Residue-by-residue lessons from a minibinder against a DUF6922 domain-containing protein

The target is a DUF6922 domain-containing protein from the Microgenomates group.

Target sequence: MRSSQNKIPPFLQGVLWSTKIENLDPRDDKIYIINQVLSYGSLSMIKWLFQTYPKETICDVFLHHPIKDYFPSRFNLVKNYLLKLENRNLDPKSYVKNIPRNFR

Starting minibinder: DLYALLLEFLKENYPDEAEQAVEEALDPENYDDELAIASIAVLFSKDGGKEVYREFIEAAKEYSGESTDDYEFFLQ

A model of the two together, with the target as the first chain:
């Protein structure tokens, strides 16, 4: 029985800002959804992600479709603790957003 | 109130980094959950941070009546 796999919970709208959630499909839009949640997601959103997609799928998107939007601490958490990729040499320049100039 | 307890553990062990976690948690509509994940991310960037996180989980189980399941996910 797979009753809720085709619906994205409304609480994800805050990080899936490119379109209304009703217009997203978890399968067709998985790269966008995975990337947004990994780089911007809150605690509950990340838990949802790993409950919704196999870890292998999340890892494949992370490795082969990087986006340059992570804080350094978030990149470390995702790479080394969520995906267990501490033995992979990944270039942070493909993931970590340049830190803005210090301003108020 | 688990996010507040986690922030206390972060402040006691890594006070400068606690300030970083607050800065990373800027969405007021989802502040509690965003502060929690920012605190986890910053804590895990420190040597010994995962051990501090385990101490937080143990305290949360004893002190709070709230479920720790979402937070225990990050210990896997």
């Amino acid at each position: 029985m797979r009753s809720s796999q085709n619906k994205i919970p409304p609480f994800l709208q805050g990080v899936l800002w490119s379109t209304k959630i009703e217009n997203l499909d978890p399968r067709d839009d998985k790269i966008y959804i995975i990337n947004q949640v990994l780089s911007y997601g809150s605690l509950s959103m990340i838990k949802w992600l790993f409950q919704t997609y196999p870890k292998e799928t999340i890892c494949d998107v992370f490795l082969h479709h990087p986006i340059k939007d992570y804080f350094p601490s978030r990149f470390n958490l995702v790479k080394n603790y969520l995906l267990k990729l501490e033995n992979r040499n990944l270039d942070p320049k493909s993931y970590v957003k340049n830190i803005p100039r210090n301003f108020r | 109130d688990l996010y507040a307890l986690l922030l206390e553990f972060l402040k006691e062990n890594y006070p400068d980094e606690a300030e970083q976690a607050v800065e990373e948690a800027l969405d007021p509509e989802n502040y509690d959950d965003e502060l929690a994940i920012a605190s986890i991310a910053v804590l895990f960037s420190k040597d010994g941070g995962k051990e501090v996180y385990r101490e937080f989980i143990e305290a949360a189980k004893e002190y709070s009546g709230e479920s720790t399941d979402d937070y225990e996910f990050f210990l896997q």

All structures here, and the direction of every change in binding, are computed predictions that no measurement has confirmed.

1. The starting design is the first current lead, and the first variant changes two of its residues: I to N at position 40 and Q to D at position 76. In the lead, binder I40, on helix 3, rests against the target's L77, while the backbone of binder Q76, near the chain's end, hydrogen-bonds to the target's K84. The variant scores far below the current lead, which stays in place. The model settles on no reliable placement for it, so there are no new contacts to read. One plausible reason is that asparagine brings a polar group to a spot where isoleucine met a greasy leucine.

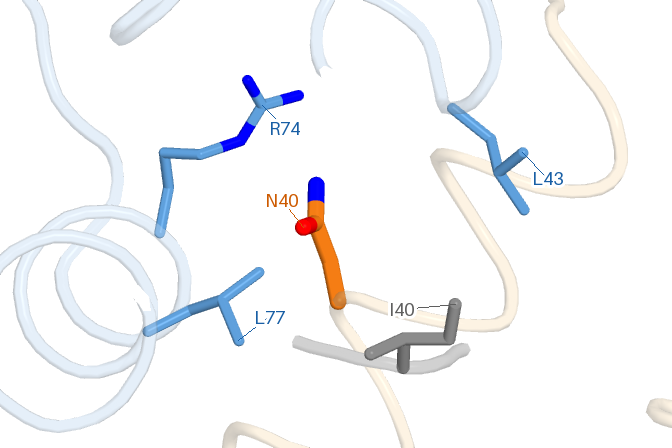
I to N at position 40, with the old side chain in gray, the new one in orange and the target's L43, R74 and L77 in blue; the variant is laid onto the earlier design's pose. Here and below, any dashes link polar atoms that lie close in one sampled model; only those that persist from model to model count as bonds in the text.

2. Two acidic residues change next: E to R at position 24 and D to E at position 70. Binder E24, on helix 2, touches the target's F71 and hydrogen-bonds to its S73. Binder D70, on helix 5, lies against the target's L43 and K47 and forms a salt bridge with K47. This variant also scores far below the current lead, which is kept, and its predicted placement is not trustworthy. Glutamate at 70 keeps the negative charge, whereas arginine at 24 reverses one, so the charge reversal may be the more disruptive change, though the pair was not separated.

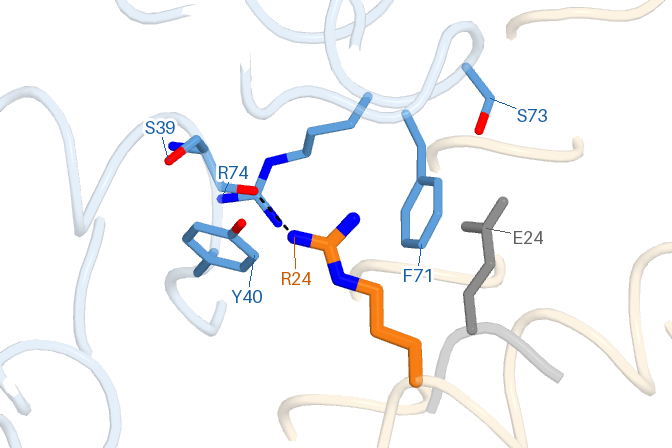
E to R at position 24, with the target's S39, Y40, F71, S73 and R74.

3. This variant pairs A to D at position 41 with F to I at position 74. Binder A41, on helix 3, touches the target's S73 and L77; binder F74, on helix 5, reaches the target's L43, I46, L77 and L82. The variant scores above the current lead and replaces it. D41 now meets the target's S73 and N76 and hydrogen-bonds to N76, while I74 keeps only L43 and L82. Elsewhere, binder E24 gains a hydrogen bond to the backbone of S73, and binder E34 reaches F71, but binder I37 loses L43 and I46, and binder F44 loses L77. The new polar contact with N76 may outweigh the lost greasy ones; which substitution deserves the credit remains open.

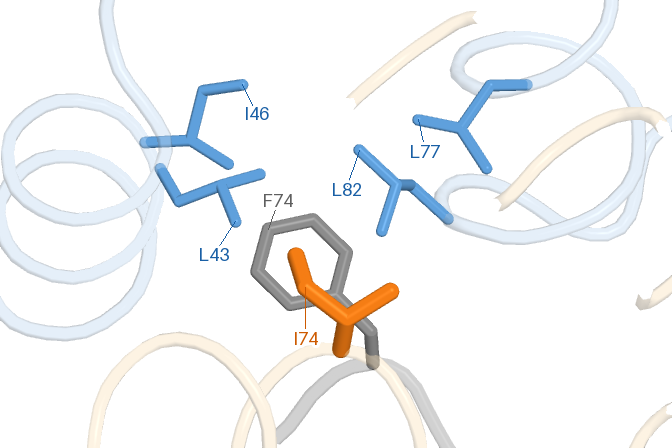
F to I at position 74, with the target's L43, I46, L77 and L82.

4. Three substitutions are made on the new lead: D to Q at position 27, D to R at position 33 and F to L at position 44. Binder D27 has no steady contact with the target, D33 touches the target's S42, and F44 touches the target's Y81. The variant scores below the current lead, which is retained. Q27 reaches F71, and R33 meets G41 and S42 and hydrogen-bonds to the backbone of Y40. L44 keeps Y81 and adds a backbone hydrogen bond to it, and binder S45 also hydrogen-bonds to Y81. Only the contact between binder I74 and L82 disappears, so the contacts do not explain the drop.

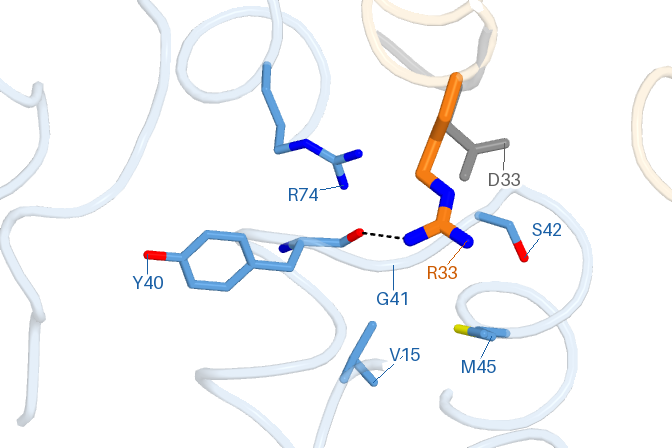
D to R at position 33, with the target's V15, Y40, G41, S42, M45 and R74.

5. Here A becomes L at position 38, D becomes N at position 70 and F becomes L at position 73. Binder A38 only grazes the target's S73. D70 touches L43 and S44 and holds its salt bridge with K47, while F73, also on helix 5, covers the target's K47 and F50. The result scores far below the current lead, which does not change, and no dependable pose emerges. Asparagine carries no charge and cannot keep the salt bridge with K47, a likely part of the loss, although three changes are mixed together.

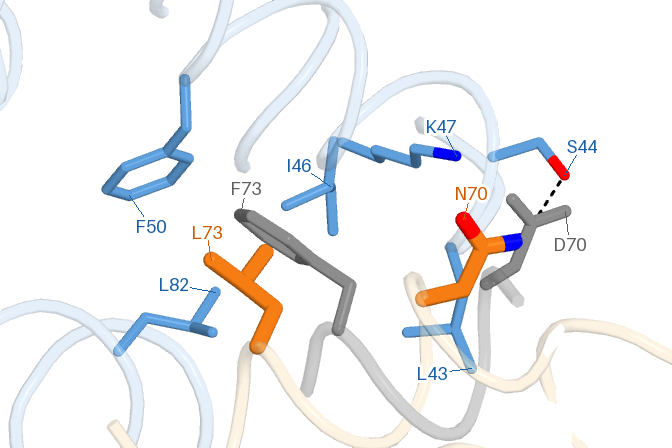
D to N at position 70 and F to L at position 73, with the target's L43, S44, I46, K47, F50 and L82.

6. The substitutions are E to D at position 34, F to V at position 44 and F to N at position 73. Binder E34, on helix 3, touches the target's F71 and forms a salt bridge with its R74; F44 meets Y81, and F73 meets K47 and F50. Scoring far below the current lead, the variant is dropped, and its binding mode is left unresolved. Aspartate keeps the charge at 34, so the loss of two aromatic side chains, one of them to polar asparagine, is the likelier source of trouble.

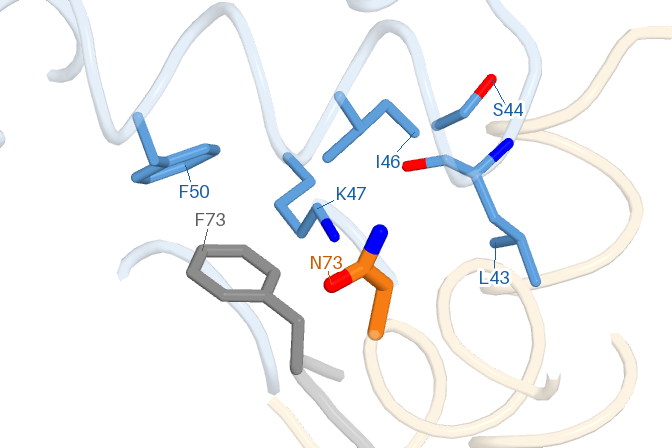
F to N at position 73, laid onto the earlier design's pose, with the target's L43, S44, I46, K47 and F50.

7. Position 73 changes to L again, now with A to Q at position 38 and D to E at position 69. Binder A38 and D69 make only marginal contact, with the target's S73 and K47 respectively, while F73 covers K47 and F50. The variant scores below the current lead, which remains. E69 gains a salt bridge with K47, but L73 leaves K47 and F50 for I46 and L82, and binder E24 loses its contact and hydrogen bonds with S73. Binder I37, D41 and I74 each pick up a contact with a target leucine. The new salt bridge does not appear to make up for what is lost at F50 and S73.

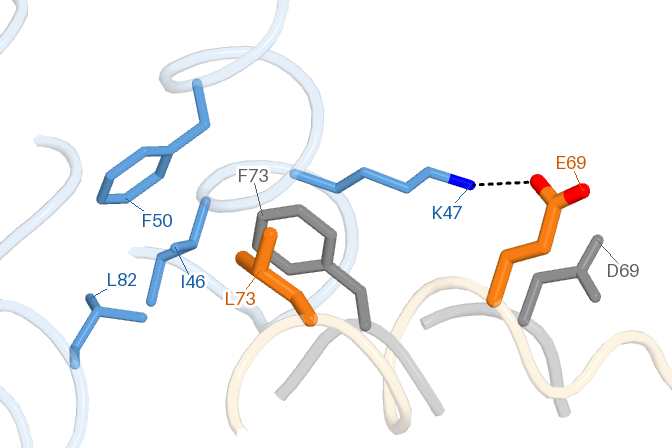
F to L at position 73 and D to E at position 69, with the target's I46, K47, F50 and L82.

8. This time E becomes R at position 34, F becomes Y at position 73 and I becomes T at position 74. In the lead, binder E34 pairs with the target's R74 and touches F71, F73 covers K47 and F50, and I74 meets L43 and L82. The variant scores far below the current lead, so nothing is carried forward, and the model gives no firm placement. Arginine at 34 would set positive charge against the positive R74, a probable handicap, but the other two changes may contribute.

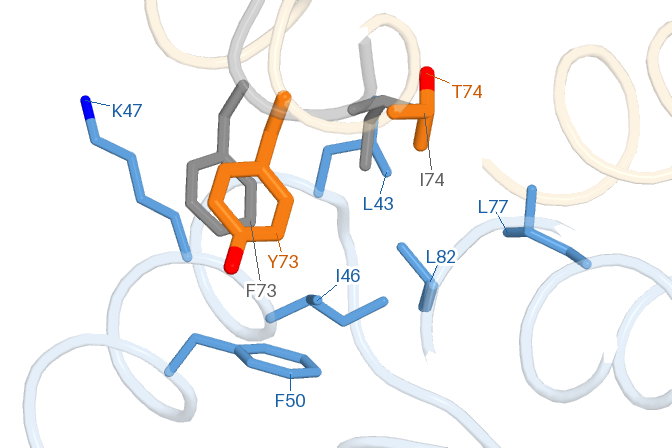
F to Y at position 73 and I to T at position 74, with the target's L43, I46, K47, F50, L77 and L82.

9. Now E changes to W at position 34, D to L at position 41 and D to E at position 69. Binder E34 has its salt bridge with the target's R74, D41 hydrogen-bonds to N76 and touches S73, and D69 only brushes K47. Far below the current lead is where this variant scores, again without a pose worth reading, and the lead stands. Tryptophan and leucine both remove a negative charge that had a partner on the target, which probably costs predicted binding.

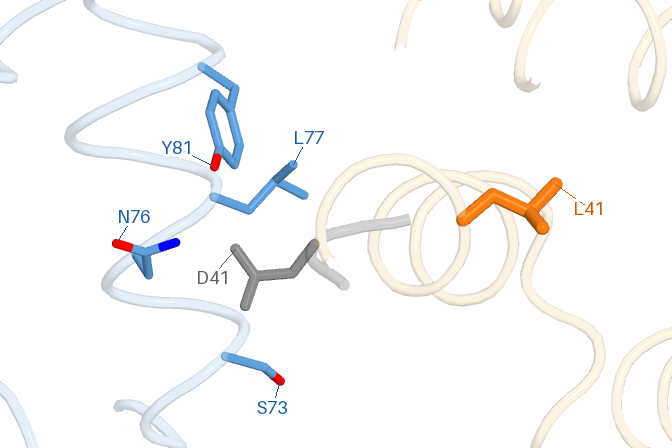
D to L at position 41, laid onto the earlier design's pose, with the target's S73, N76, L77 and Y81.

10. D to Q at position 27 and D to R at position 33 return, this time with F44 left alone. As before, binder D27 lacks a steady partner and D33 touches the target's S42. The variant scores far below the current lead, which is unchanged. Q27 again reaches F71, but R33 now sits near the target's R74, and two like charges probably repel. With F to L at position 44 added, in the fourth variant, the same pair fell less far, so leucine at 44 seems to soften the penalty in that setting.

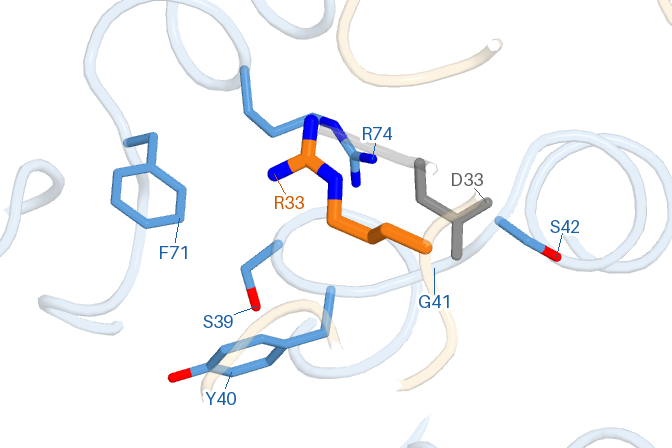
D to R at position 33, with the target's S39, Y40, G41, S42, F71 and R74.

11. Two phenylalanines are replaced: F to T at position 44 and F to Q at position 73. Binder F44 touches the target's Y81, and F73 covers K47 and F50. The variant scores far below the current lead, which is kept, and its placement is uncertain. Both new side chains are polar and neither is aromatic, a likely mismatch where phenylalanine had met Y81 and F50.

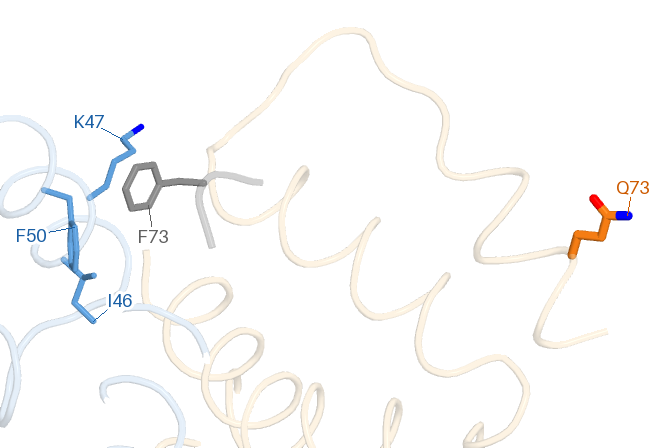
F to Q at position 73, laid onto the earlier design's pose, with the target's I46, K47 and F50.

12. Two helix 3 residues are trimmed: I to V at position 37 and I to A at position 40. Binder I37 touches the target's R74 and L77; I40 touches L43 and L77. The variant scores far below the current lead and is set aside. V37 now meets only L43, and A40 has no steady contact at all. Binder E24 loses its hydrogen bond to the backbone of S73, and D41 loses its bond to N76. The smaller side chains probably leave too little greasy surface against the leucines.

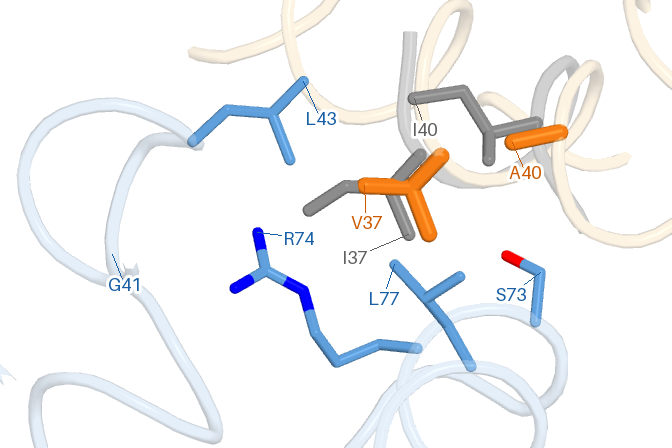
I to V at position 37 and I to A at position 40, with the target's G41, L43, S73, R74 and L77.

13. The changes are L to M at position 26, E to V at position 34 and A to S at position 38. Binder L26 has no steady contact, E34 holds the salt bridge with the target's R74 and touches F71, and A38 only grazes S73. The variant scores far below the current lead, which persists. The binder shifts on the target, and none of the three new residues keeps a steady contact. Binder Y3 gains a hydrogen bond to the backbone of L43, but E24 loses its bond to the backbone of S73. Valine cannot form a salt bridge, which may be why the old arrangement gives way.

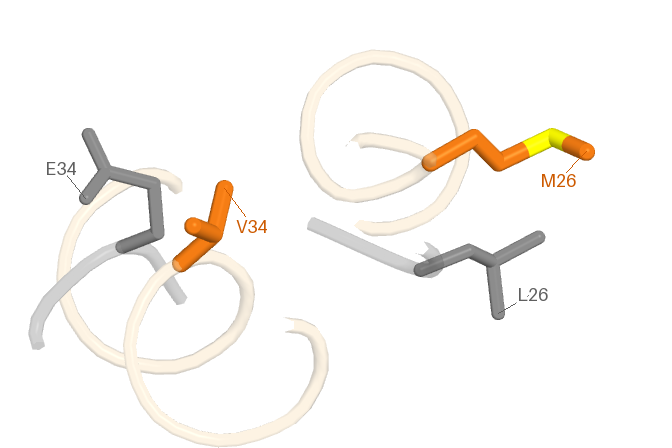
E to V at position 34 and L to M at position 26, with the old binder laid onto the new pose; no target residue lies close enough to be drawn.

14. E becomes Y at position 24, E becomes I at position 34 and F becomes Q at position 44. Binder E24 touches the target's P72 and S73 and hydrogen-bonds to S73, including its backbone; E34 pairs with R74, and F44 meets Y81. The variant scores far below the current lead, leaving it in place, and no convincing pose is found. Neither tyrosine nor isoleucine carries the negative charge it replaces, so the salt bridge with R74 cannot survive, a likely contributor.

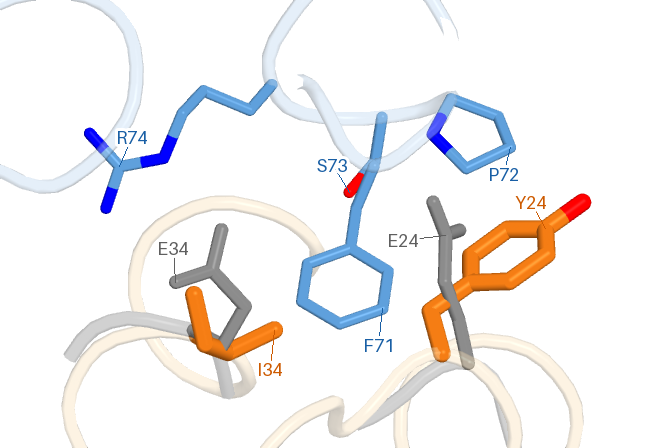
E to Y at position 24 and E to I at position 34, laid onto the earlier design's pose, with the target's F71, P72, S73 and R74.

15. Neighbors on helix 3 change together: F to L at position 44 and S to N at position 45. Binder F44 touches the target's Y81, and S45 only skims it. The variant scores level with the current lead, which is therefore not replaced. L44 still touches Y81 and adds a backbone hydrogen bond, N45 also contacts and hydrogen-bonds to Y81, and binder I74 loses L82. The gains at Y81 and the loss at L82 may roughly cancel.

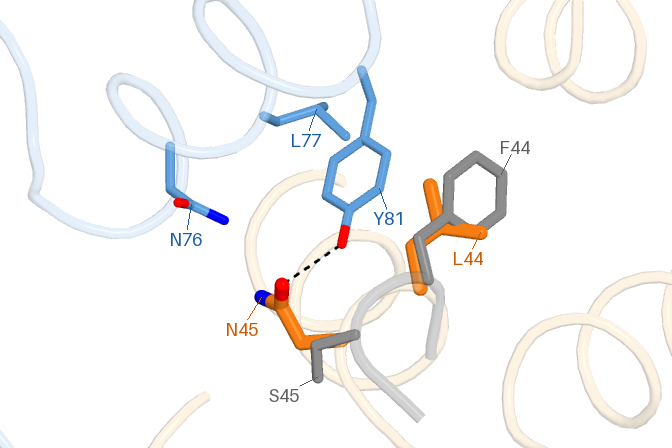
F to L at position 44 and S to N at position 45, with the target's N76, L77 and Y81.

16. L at position 44 appears again, with I to L at position 37 and D to S at position 41. Binder I37 touches the target's R74 and L77, D41 hydrogen-bonds to N76 and touches S73, and F44 meets Y81. The variant scores below the current lead, which holds. L37 trades R74 for L43, and S41 keeps the bond to N76, adds one to the backbone of S73 and reaches L77. L44 again adds its backbone bond to Y81, and binder S45 bonds to N76 and Y81. Binder I74 loses L82, but the contacts as a whole do not account for the lower score.

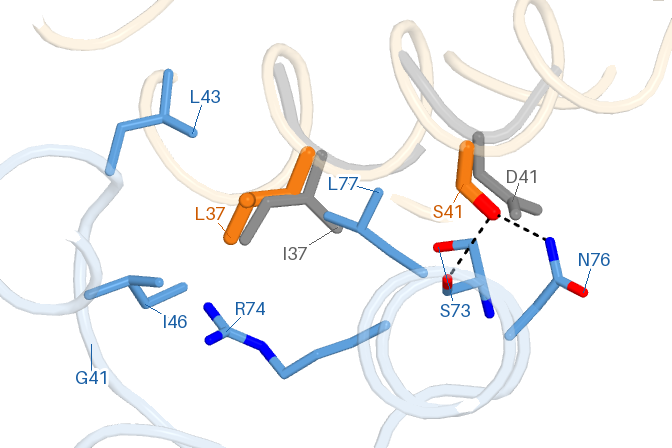
D to S at position 41 and I to L at position 37, with the target's G41, L43, I46, S73, R74, N76 and L77.

17. P to A at position 28 joins F to L at position 44 and S to N at position 45. Binder P28, in the loop before helix 3, has no steady contact; F44 touches the target's Y81, and S45 skims it. The variant scores far above the current lead and takes its place. A28 now touches F71, N45 hydrogen-bonds to both N76 and Y81, L44 keeps its contact and backbone bond with Y81, and binder I37 gains L43, while I74 again loses L82. Since the pair at 44 and 45 alone only drew level, the gain depends on alanine at 28, probably helped by its contact with F71. Alanine there without the pair is untested.

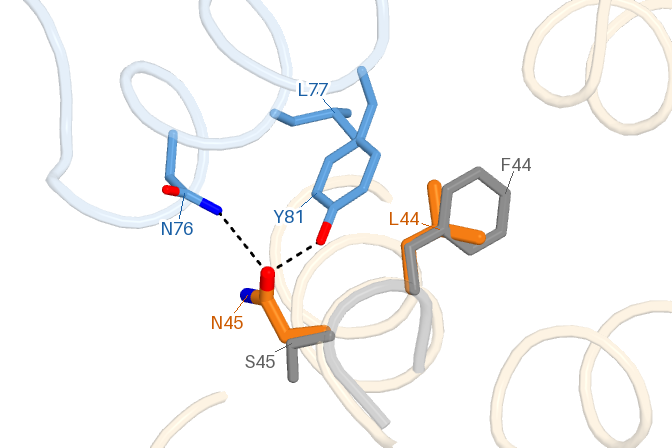
S to N at position 45 and F to L at position 44, with the target's N76, L77 and Y81.

The overall best is this seventeenth variant, which differs from the starting design by P to A at 28, A to D at 41, F to L at 44, S to N at 45 and F to I at 74.

Best design: DLYALLLEFLKENYPDEAEQAVEEALDAENYDDELAIASIDVLLNKDGGKEVYREFIEAAKEYSGESTDDYEFILQ

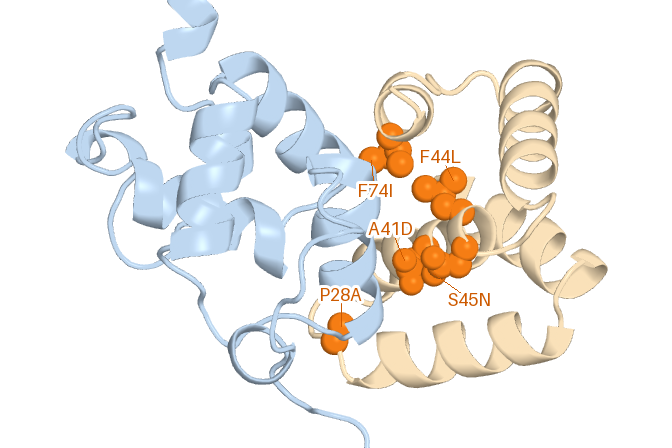
The whole complex, with the target in pale blue, the binder in pale orange and the side chains that differ from the starting design as orange spheres.

What this target wants, as far as the predictions show, is a greasy core ringed by well-placed negative charge. Binder positions 37 and 40 face the target's L43 and L77, and the predictions favor isoleucine at both; smaller or polar replacements fare badly, and leucine at 37 came in a variant that scored lower. Phenylalanine at 73, against K47 and F50, is favored over leucine, tyrosine, asparagine and glutamine, though each was tried alongside other changes. Position 74 accepts isoleucine, while threonine appeared only in a failing combination.

Around that core, the predictions favor glutamate at 24 for S73, glutamate at 34 for R74 and aspartate at 70 for K47. No replacement at these positions scored well, even those that kept the charge, but none was tested alone. Aspartate at 33 is also best kept, since both variants with arginine there scored lower. At 41, aspartate suits N76; serine keeps that bond yet came with a lower score, and leucine with a much lower one.

Near Y81, leucine at 44 and asparagine at 45 work well together, and alanine at 28 beside F71 turns that pair from neutral to strongly favorable. The predictions advise against positive charge near R74, against polar side chains where the target offers leucines or F50, and against judging a variant by its number of contacts, since some that gained several still scored lower.